# Reading a nanobody interface, one mutant at a time

A glycine, with no side chain to cover its backbone, sits in a loop among the acidic helices of our target, a DUF6455 domain-containing protein. The binder is a nanobody with three binding loops, CDR1 to CDR3.

Target: MMQTLGDMREHFLRVVKMSGACGVNLSAALDEGQIDAPEYADMVTRCRGCAQVGKCDKLLATRPVLPEAPAYCENRDEFAQLRDVQAV

Starting nanobody: QVQLQESGGGLEQAGDSLRLSCAASGLTFSLISLGWFRQAPGKEREFVAYIRKYGGTTYYTNSVKGRFTISRDNAKNTVYLQMNSLKPEDTAVYYCARAISEKYVDEEEKYNYWGQGTQVTVSS

A model of the two together, with the target as the first chain:
Amino acid sequence: MMQTLGDMREHFLRVVKMSGACGVNLSAALDEGQIDAPEYADMVTRCRGCAQVGKCDKLLATRPVLPEAPAYCENRDEFAQLRDVQAV
Amino acid sequence: QVQLQESGGGLEQAGDSLRLSCAASGLTFSLISLGWFRQAPGKEREFVAYIRKYGGTTYYTNSVKGRFTISRDNAKNTVYLQMNSLKPEDTAVYYCARAISEKYVDEEEKYNYWGQGTQVTVSS
């Protein structure tokens, strides 16, 4: 039977770790109105649908800083936009 | 990185309509929130309208509410400002800008990329 979505807590942590590795502060993004709570929830939901959890976990275990999210990351564009907003 | 190009400005008579366009490039367009500002000669640049990223809620300054409509076409990477019932006080250079916050969107400092501007002139 195909799993529809991965564990919510695990993927929440992956979103936080990947965003941080990409230079994005999600807590600041919420506080400063760069995203809202539904948009944040959508990021977690996209991550829960990821088929590349093993690659993501290995990458984050070995590379705490990345120039950009990997191509397989469902939130890659969102992280790039937030990084651009926060770099100013 | 993000580039914004306004177009559609011109000379109109009071009561006429005009549509401005803002073409955006450099990032995923559906993730970009945009605003229109205008600056009349000798005045500070003022907020006109804003459209949020994705499916875009909108916000307008009071003086244009009911006359101006901001919209977006994500397939064309373009935001529009439809200006109806133009008045001489609408005369200004109109600027498109990318919002860096979805709060206080009527504040100029909440925007970081600005277009070159397009002149709108309304004669009586």

Structures and outcomes here are all computed, with each edit judged from a predicted interface rather than measured. Numbering runs sequentially along each chain, not by an antibody scheme. Every edit is to the binder, and each mutant is compared with the parent, the best design so far.

## 1. Positions 98, 100 and 101

Q: Is binding predicted to be tighter or looser after arginine 98 to methionine, isoleucine 100 to alanine and serine 101 to aspartate?

A: Far looser. In the parent, these CDR3 residues respectively form a salt bridge with the target's Asp84, pack against its Val85 and hydrogen-bond to its Glu32 backbone. The mutant has no reliable pose. Lost charge pairing, lost bulk or an added acid could each be responsible.

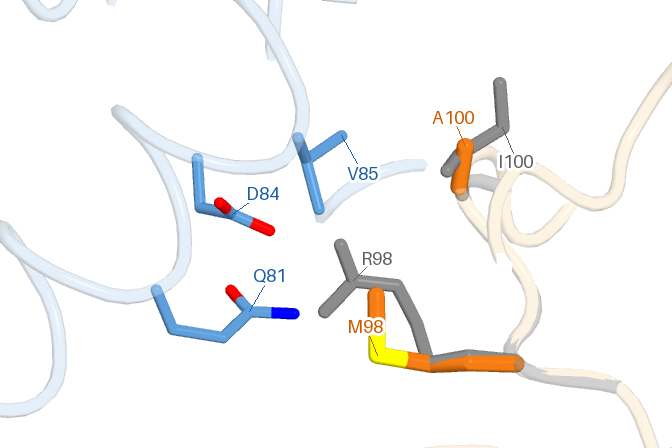
Arginine 98 to methionine and isoleucine 100 to alanine, laid onto the parent's pose near target Gln81, Asp84 and Val85, with old side chains gray, new ones orange and target residues blue. Each close-up shows one of several predicted models, with close polar atoms joined by dashes; the text goes by what most predictions agree on, which may be fewer bonds.

## 2. Position 98

Q: Should arginine 98 to lysine alone count as a predicted gain of binding?

A: No, it loses heavily. Lysine keeps the charge that pairs with the target's Asp84, yet no dependable pose emerges. Arginine's longer reach and broad hydrogen-bonding tip probably matter.

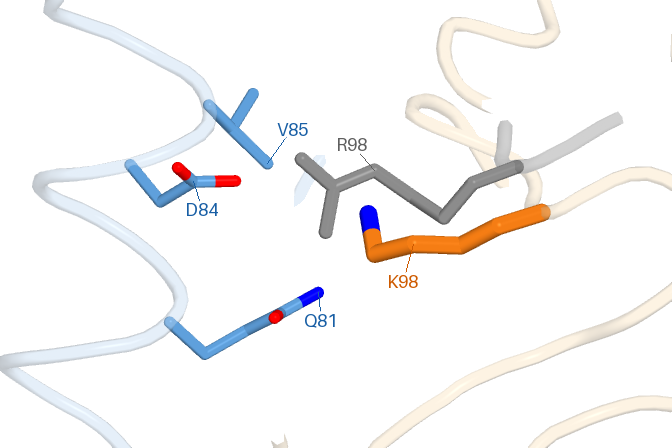
Arginine 98 to lysine, with target Gln81, Asp84 and Val85.

## 3. Positions 102, 104 and 107

Q: In your opinion, do glutamate 102 to tyrosine, tyrosine 104 to isoleucine and glutamate 107 to leucine push predicted affinity up or down?

A: Up, and all three CDR3 edits carry forward. Tyr102 keeps the backbone hydrogen bond and packing with the target's Gly33, and also lies against its Ile35 and Asp36. Positions 104 and 107 make no lasting contact before or after. Wider packing may help, as may shedding two acids near an acidic target, but no edit can be credited separately.

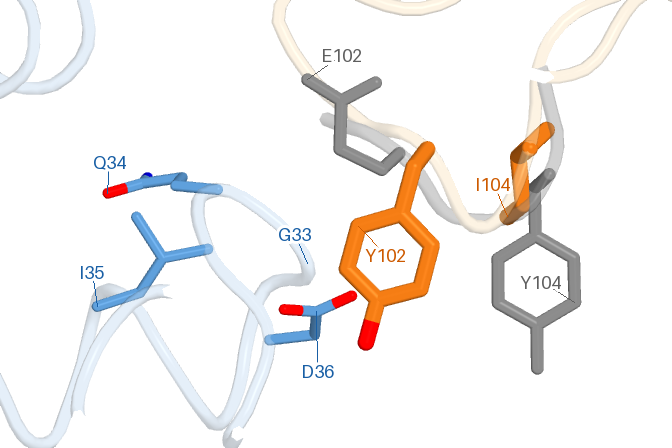
Glutamate 102 to tyrosine and tyrosine 104 to isoleucine, with target Gly33 to Asp36.

## 4. Positions 31, 53 and 103

Q: Is predicted binding better after leucine 31 to histidine, lysine 53 to histidine and lysine 103 to tyrosine, or not?

A: Not. It's far worse. His31 in CDR1 retains leucine's contacts. His53 in CDR2 trades a salt bridge to the target's Glu39 for a hydrogen bond and releases its Gln34 backbone. Tyr103 loses the bond to the target's Asp31 backbone and rests on its Glu32 and Gly33. The binder's Tyr54 gains contacts with target Pro38 and Asp42, but the combination still suffers.

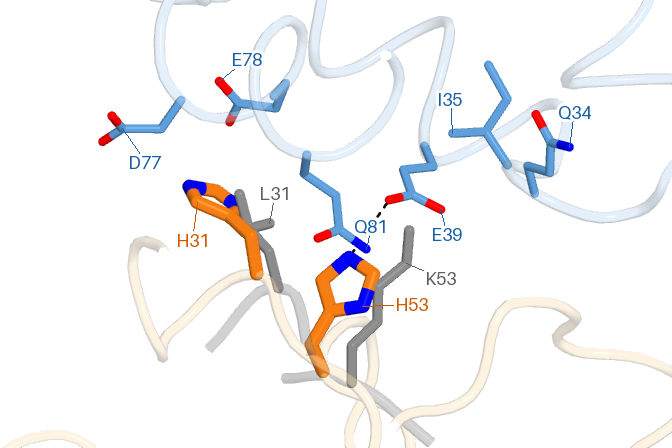
Leucine 31 and lysine 53 to histidine, with target Gln34, Glu39, Asp77, Glu78 and Gln81.

## 5. Position 102

Q: Claim: tyrosine 102 to histidine makes a better predicted binder than the parent. Agree or disagree?

A: Disagree; it binds worse in the model. Histidine keeps tyrosine's contacts and even adds hydrogen bonds to the target's Gly33 and Ile35 backbone. The contacts don't explain the loss, though the larger ring may cover this loop better.

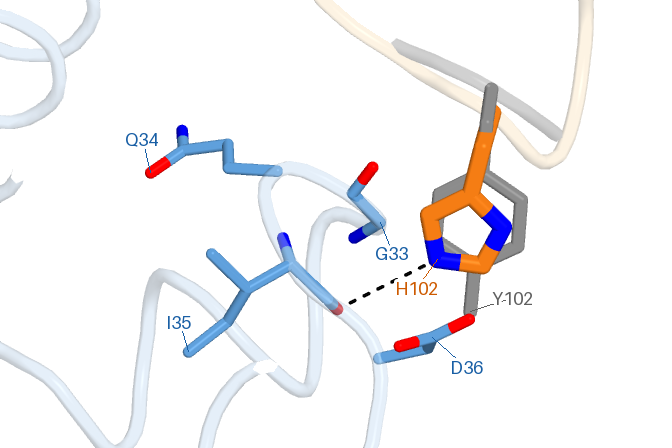
Tyrosine 102 to histidine, with target Gly33 to Asp36.

## 6. Position 100

Q: Tighter or looser predicted binding after isoleucine 100 to glycine?

A: Much looser. Isoleucine packs against the target's Val85, whereas glycine only grazes its Gly33, Gln34 and Val85. Removing the side chain likely empties a hydrophobic contact and may make CDR3 floppier.

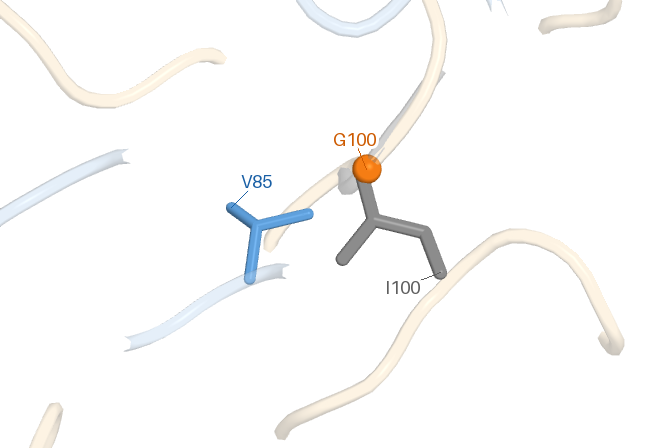
Isoleucine 100 to glycine, with target Val85.

## 7. Position 112

Q: Should asparagine 112 to phenylalanine be considered a gain-of-binding mutant?

A: Yes, it gains predicted binding and becomes the parent. In the outgoing parent, this CDR3 asparagine just brushes the target's Asp84 and Val88. Phenylalanine packs on the target's Val85 and Val88, a nonpolar pair that plausibly suits a hydrophobic ring.

The binder's Arg98 also gains a hydrogen bond to the target's Gln81 backbone, while its Leu31 loses one there and its Leu27 leaves target Asp84.

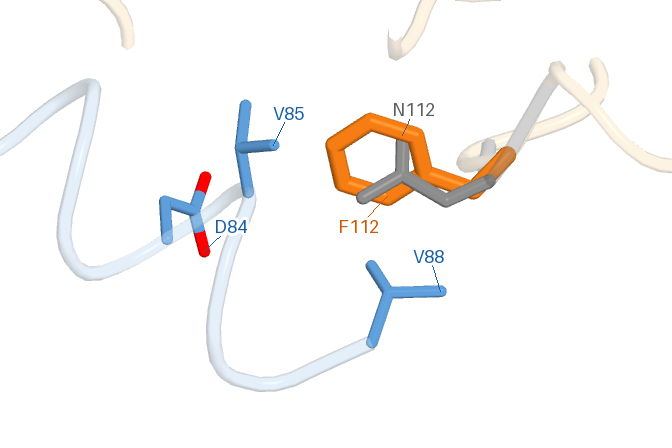
Asparagine 112 to phenylalanine, with target Asp84, Val85 and Val88.

## 8. Position 32

Q: Would you say isoleucine 32 to serine moves predicted affinity up or down?

A: Sharply down. This CDR1 isoleucine hardly meets the target's Gln81, yet with serine the complex cannot be placed reliably. So faint a contact explains little; perhaps isoleucine supports the binder's own loops.

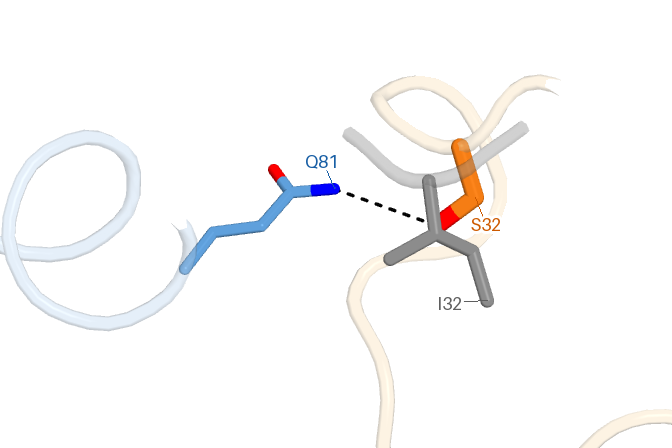
Isoleucine 32 to serine, with target Gln81.

## 9. Position 98

Q: On the present parent, is predicted binding better after arginine 98 to lysine, or not?

A: It's worse, though the drop is smaller than before. Lysine keeps the salt bridge to the target's Asp84 and a hydrogen bond to its Gln81, but misses the Gln81 backbone. Arginine's branched tip seems better at serving several partners at once.

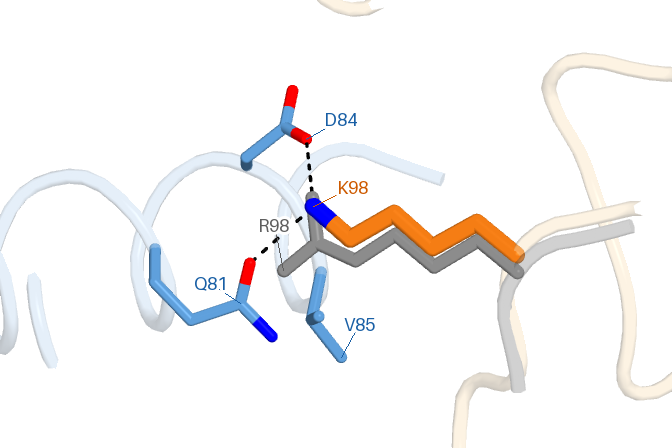
Arginine 98 to lysine, with target Gln81, Asp84 and Val85.

## 10. Positions 53, 101 and 112

Q: Claim: lysine 53 to leucine, serine 101 to leucine and phenylalanine 112 to isoleucine improve predicted binding. Agree or disagree?

A: Disagree; it is far worse, with no trustworthy pose. Leucine side chains cannot reproduce the polar bonds from Lys53 to the target's Gln34 and Glu39, or from Ser101 to its Glu32. Isoleucine also offers the target's valines less surface. Any of these may contribute.

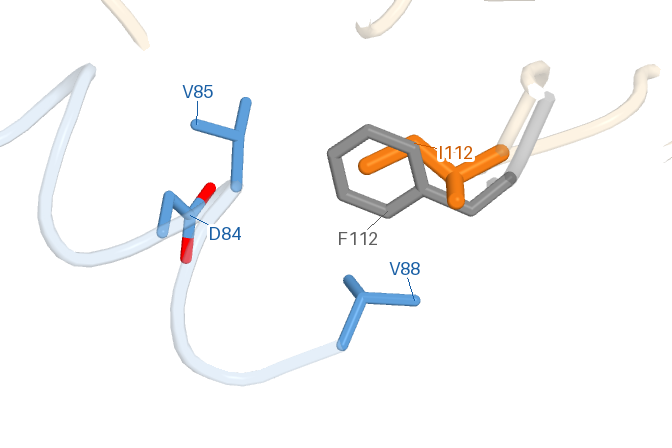
Phenylalanine 112 to isoleucine, with target Asp84, Val85 and Val88.

## 11. Positions 31, 101 and 113

Q: Tighter or looser, by prediction, after leucine 31 to isoleucine, serine 101 to glutamate and tyrosine 113 to isoleucine?

A: Far looser. Ile31 loses the target's Glu78 but bonds through its backbone to target Gln81. Glu101 gives up serine's hydrogen bond and brings an acid near the target's Glu32. Ile113 in CDR3 loses tyrosine's hydrogen bond and packing with target Asp84, and the binder's Arg98 drops a bond to Gln81. The blame cannot be apportioned.

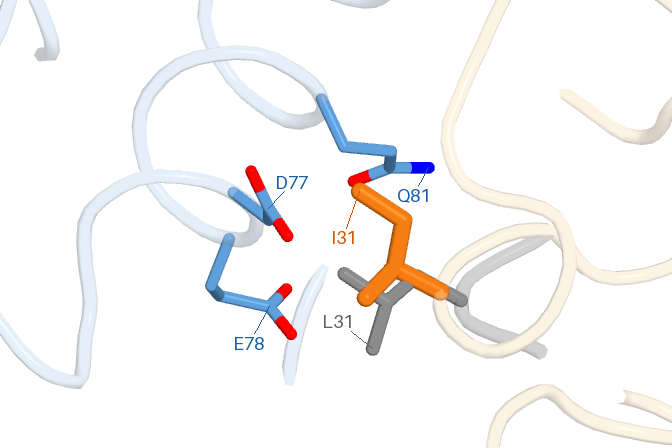
Leucine 31 to isoleucine, with target Asp77, Glu78 and Gln81.

## 12. Position 53

Q: Does lysine 53 to histidine alone qualify as a predicted gain of binding?

A: No, it is roughly neutral, and lysine stays. A hydrogen bond to the target's Glu39 replaces both the salt bridge and the Gln34 backbone bond. The binder's Tyr54 again picks up target Pro38 and Asp42, which may compensate. This edit alone seems not to explain mutant 4.

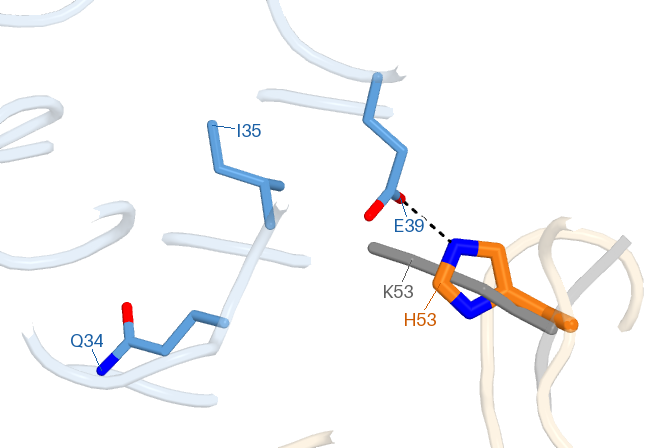
Lysine 53 to histidine, with target Gln34, Ile35 and Glu39.

## 13. Positions 32, 100 and 102

Q: What is your view: do isoleucine 32 to valine, isoleucine 100 to leucine and tyrosine 102 to lysine raise or lower predicted affinity?

A: They lower it greatly, leaving no credible pose. Two edits look mild, but one reshapes the side chain against the target's Val85, and the third removes the ring over its Gly33 and Asp36. Their effects cannot be separated.

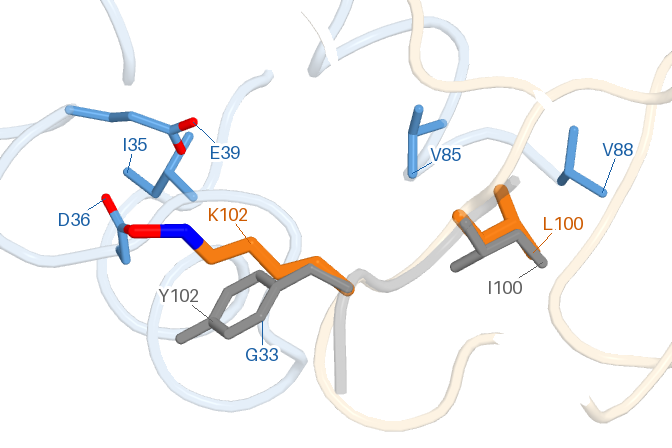
Tyrosine 102 to lysine and isoleucine 100 to leucine, with target Gly33, Ile35, Asp36, Glu39, Val85 and Val88.

## 14. Position 31

Q: Is predicted binding better after leucine 31 to histidine by itself, or not?

A: Not. It's much worse. Both side chains lie against the target's Asp77, Glu78 and Gln81, so the contacts offer no explanation. A flat, polar ring may fit less well than leucine. This edit could account for much of mutant 4's loss.

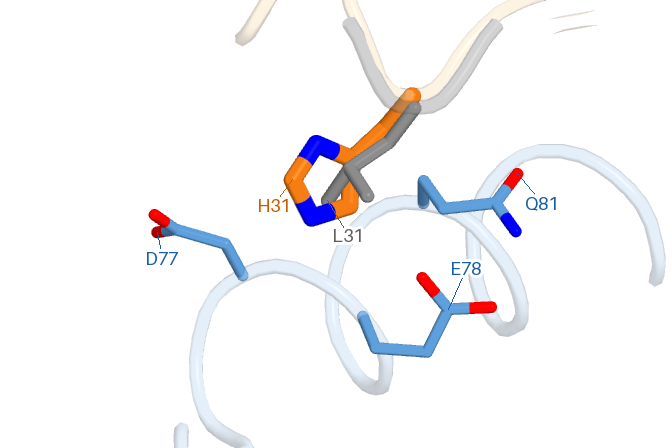
Leucine 31 to histidine, with target Asp77, Glu78 and Gln81.

## 15. Position 28

Q: Claim: threonine 28 to histidine beats the parent in predicted binding. Agree or disagree?

A: Disagree; it's about equal, and threonine stays. This CDR1 position packs on the target's Asp77 either way. Histidine adds a hydrogen bond, which may gain little if it merely replaces one to water.

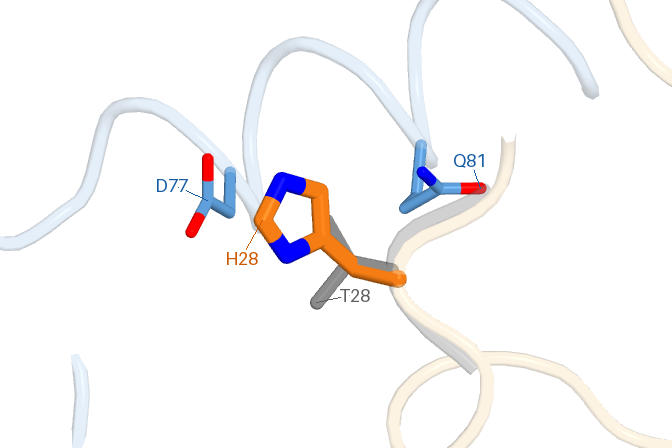
Threonine 28 to histidine, with target Asp77 and Gln81.

## 16. Position 98

Q: Is binding expected to be tighter or looser after arginine 98 to threonine?

A: Looser by a wide margin. Short, uncharged threonine holds neither the target's Gln81 nor its Asp84. The binder's Leu31, Lys53 and Phe112 also lose contacts with target Gln81, Gln34 and Val85, respectively, suggesting that arginine steadies the whole interface.

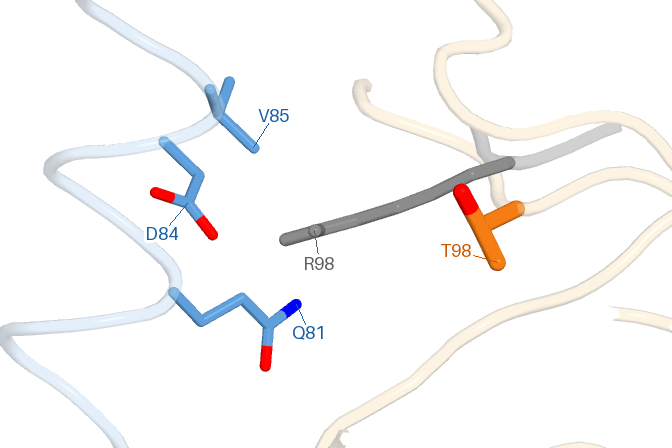
Arginine 98 to threonine, with target Gln81, Asp84 and Val85.

## 17. Position 28

Q: Should threonine 28 to valine be considered a gain-of-binding mutant?

A: No, predicted binding is about unchanged, so the parent stands. Valine has nearly threonine's shape and rests on the target's Asp77 too. The hydroxyl appears dispensable.

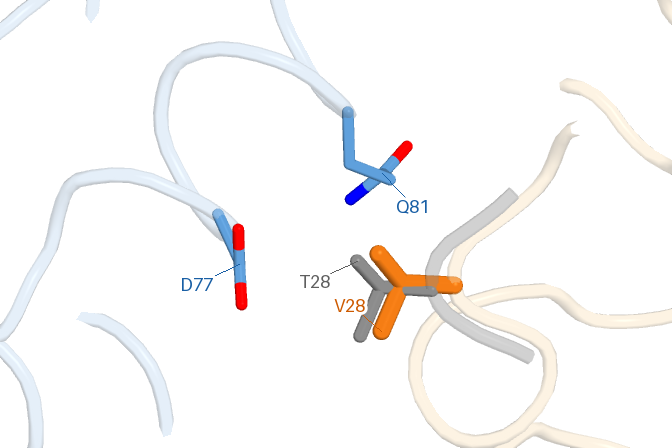
Threonine 28 to valine, with target Asp77 and Gln81.

## 18. Positions 54, 100 and 103

Q: Which way do you think tyrosine 54 to glutamine, isoleucine 100 to phenylalanine and lysine 103 to glutamine push predicted affinity?

A: Far down, with no convincing pose. The edits remove a CDR2 ring from the target's Glu39, add bulk by its Val85 and neutralize the lysine that bonds to its Asp31 backbone. Crowding or lost contacts could be the cause, but none is isolated.

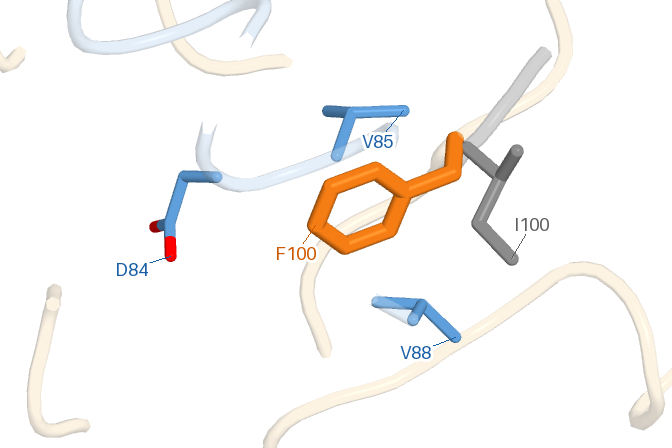
Isoleucine 100 to phenylalanine, laid onto the parent's pose near target Asp84, Val85 and Val88.

## 19. Position 53

Q: Is predicted binding better after lysine 53 to arginine, or not?

A: Better, yes, and the edit is kept. Arginine gives up the target's Gln34 backbone but forms salt bridges with both its Glu39 and Glu78, while the binder's Leu31 leaves Glu78. Since histidine matches lysine here, the gain probably comes from spanning two acids rather than from charge alone.

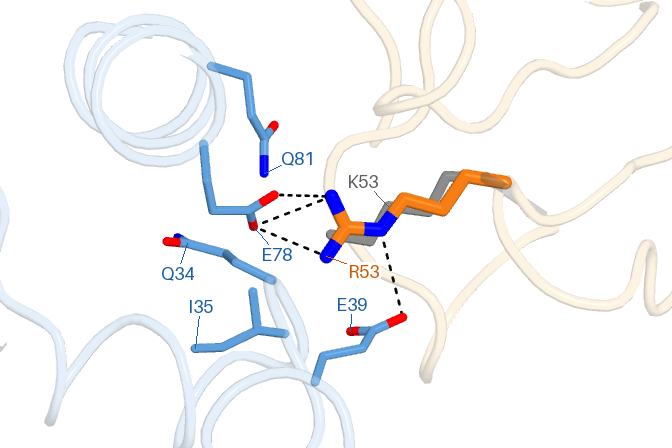
Lysine 53 to arginine, with target Gln34, Ile35, Glu39, Glu78 and Gln81.

## The resulting design

The best design combines mutants 3, 7 and 19, carrying Arg53, Tyr102, Ile104, Leu107 and Phe112. It is predicted to bind far better than the start, with a confidently modelled interface.

Final nanobody: QVQLQESGGGLEQAGDSLRLSCAASGLTFSLISLGWFRQAPGKEREFVAYIRRYGGTTYYTNSVKGRFTISRDNAKNTVYLQMNSLKPEDTAVYYCARAISYKIVDLEEKYFYWGQGTQVTVSS

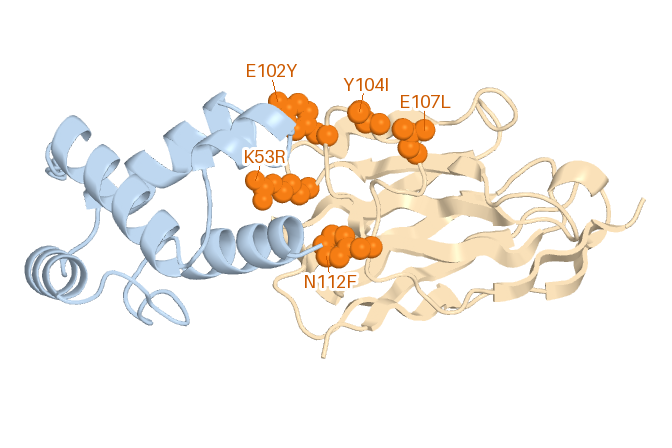
The whole final complex, target pale blue and binder pale orange, with side chains that differ from the start as orange spheres.

## What this target wants

The predictions favor arginines facing the target's acids: binder Arg98 for Gln81 and Asp84, and Arg53 for Glu39 and Glu78. The unedited Arg52 also pairs with target Asp36 and Glu39.

They favor hydrophobic side chains, Ile100 and Phe112, against the target's Val85 and Val88, and Tyr102 over its Gly33 loop. The binder's Ser101, Lys103 and Tyr113 supply hydrogen bonds and its Tyr54 adds packing, though these four are only edited in groups.

Position 28 tolerates histidine or valine. The predictions advise against lysine or threonine at binder position 98, glycine at 100, serine at 32, and histidine at 31 or 102. An extra hydrogen bond alone does not promise better predicted binding.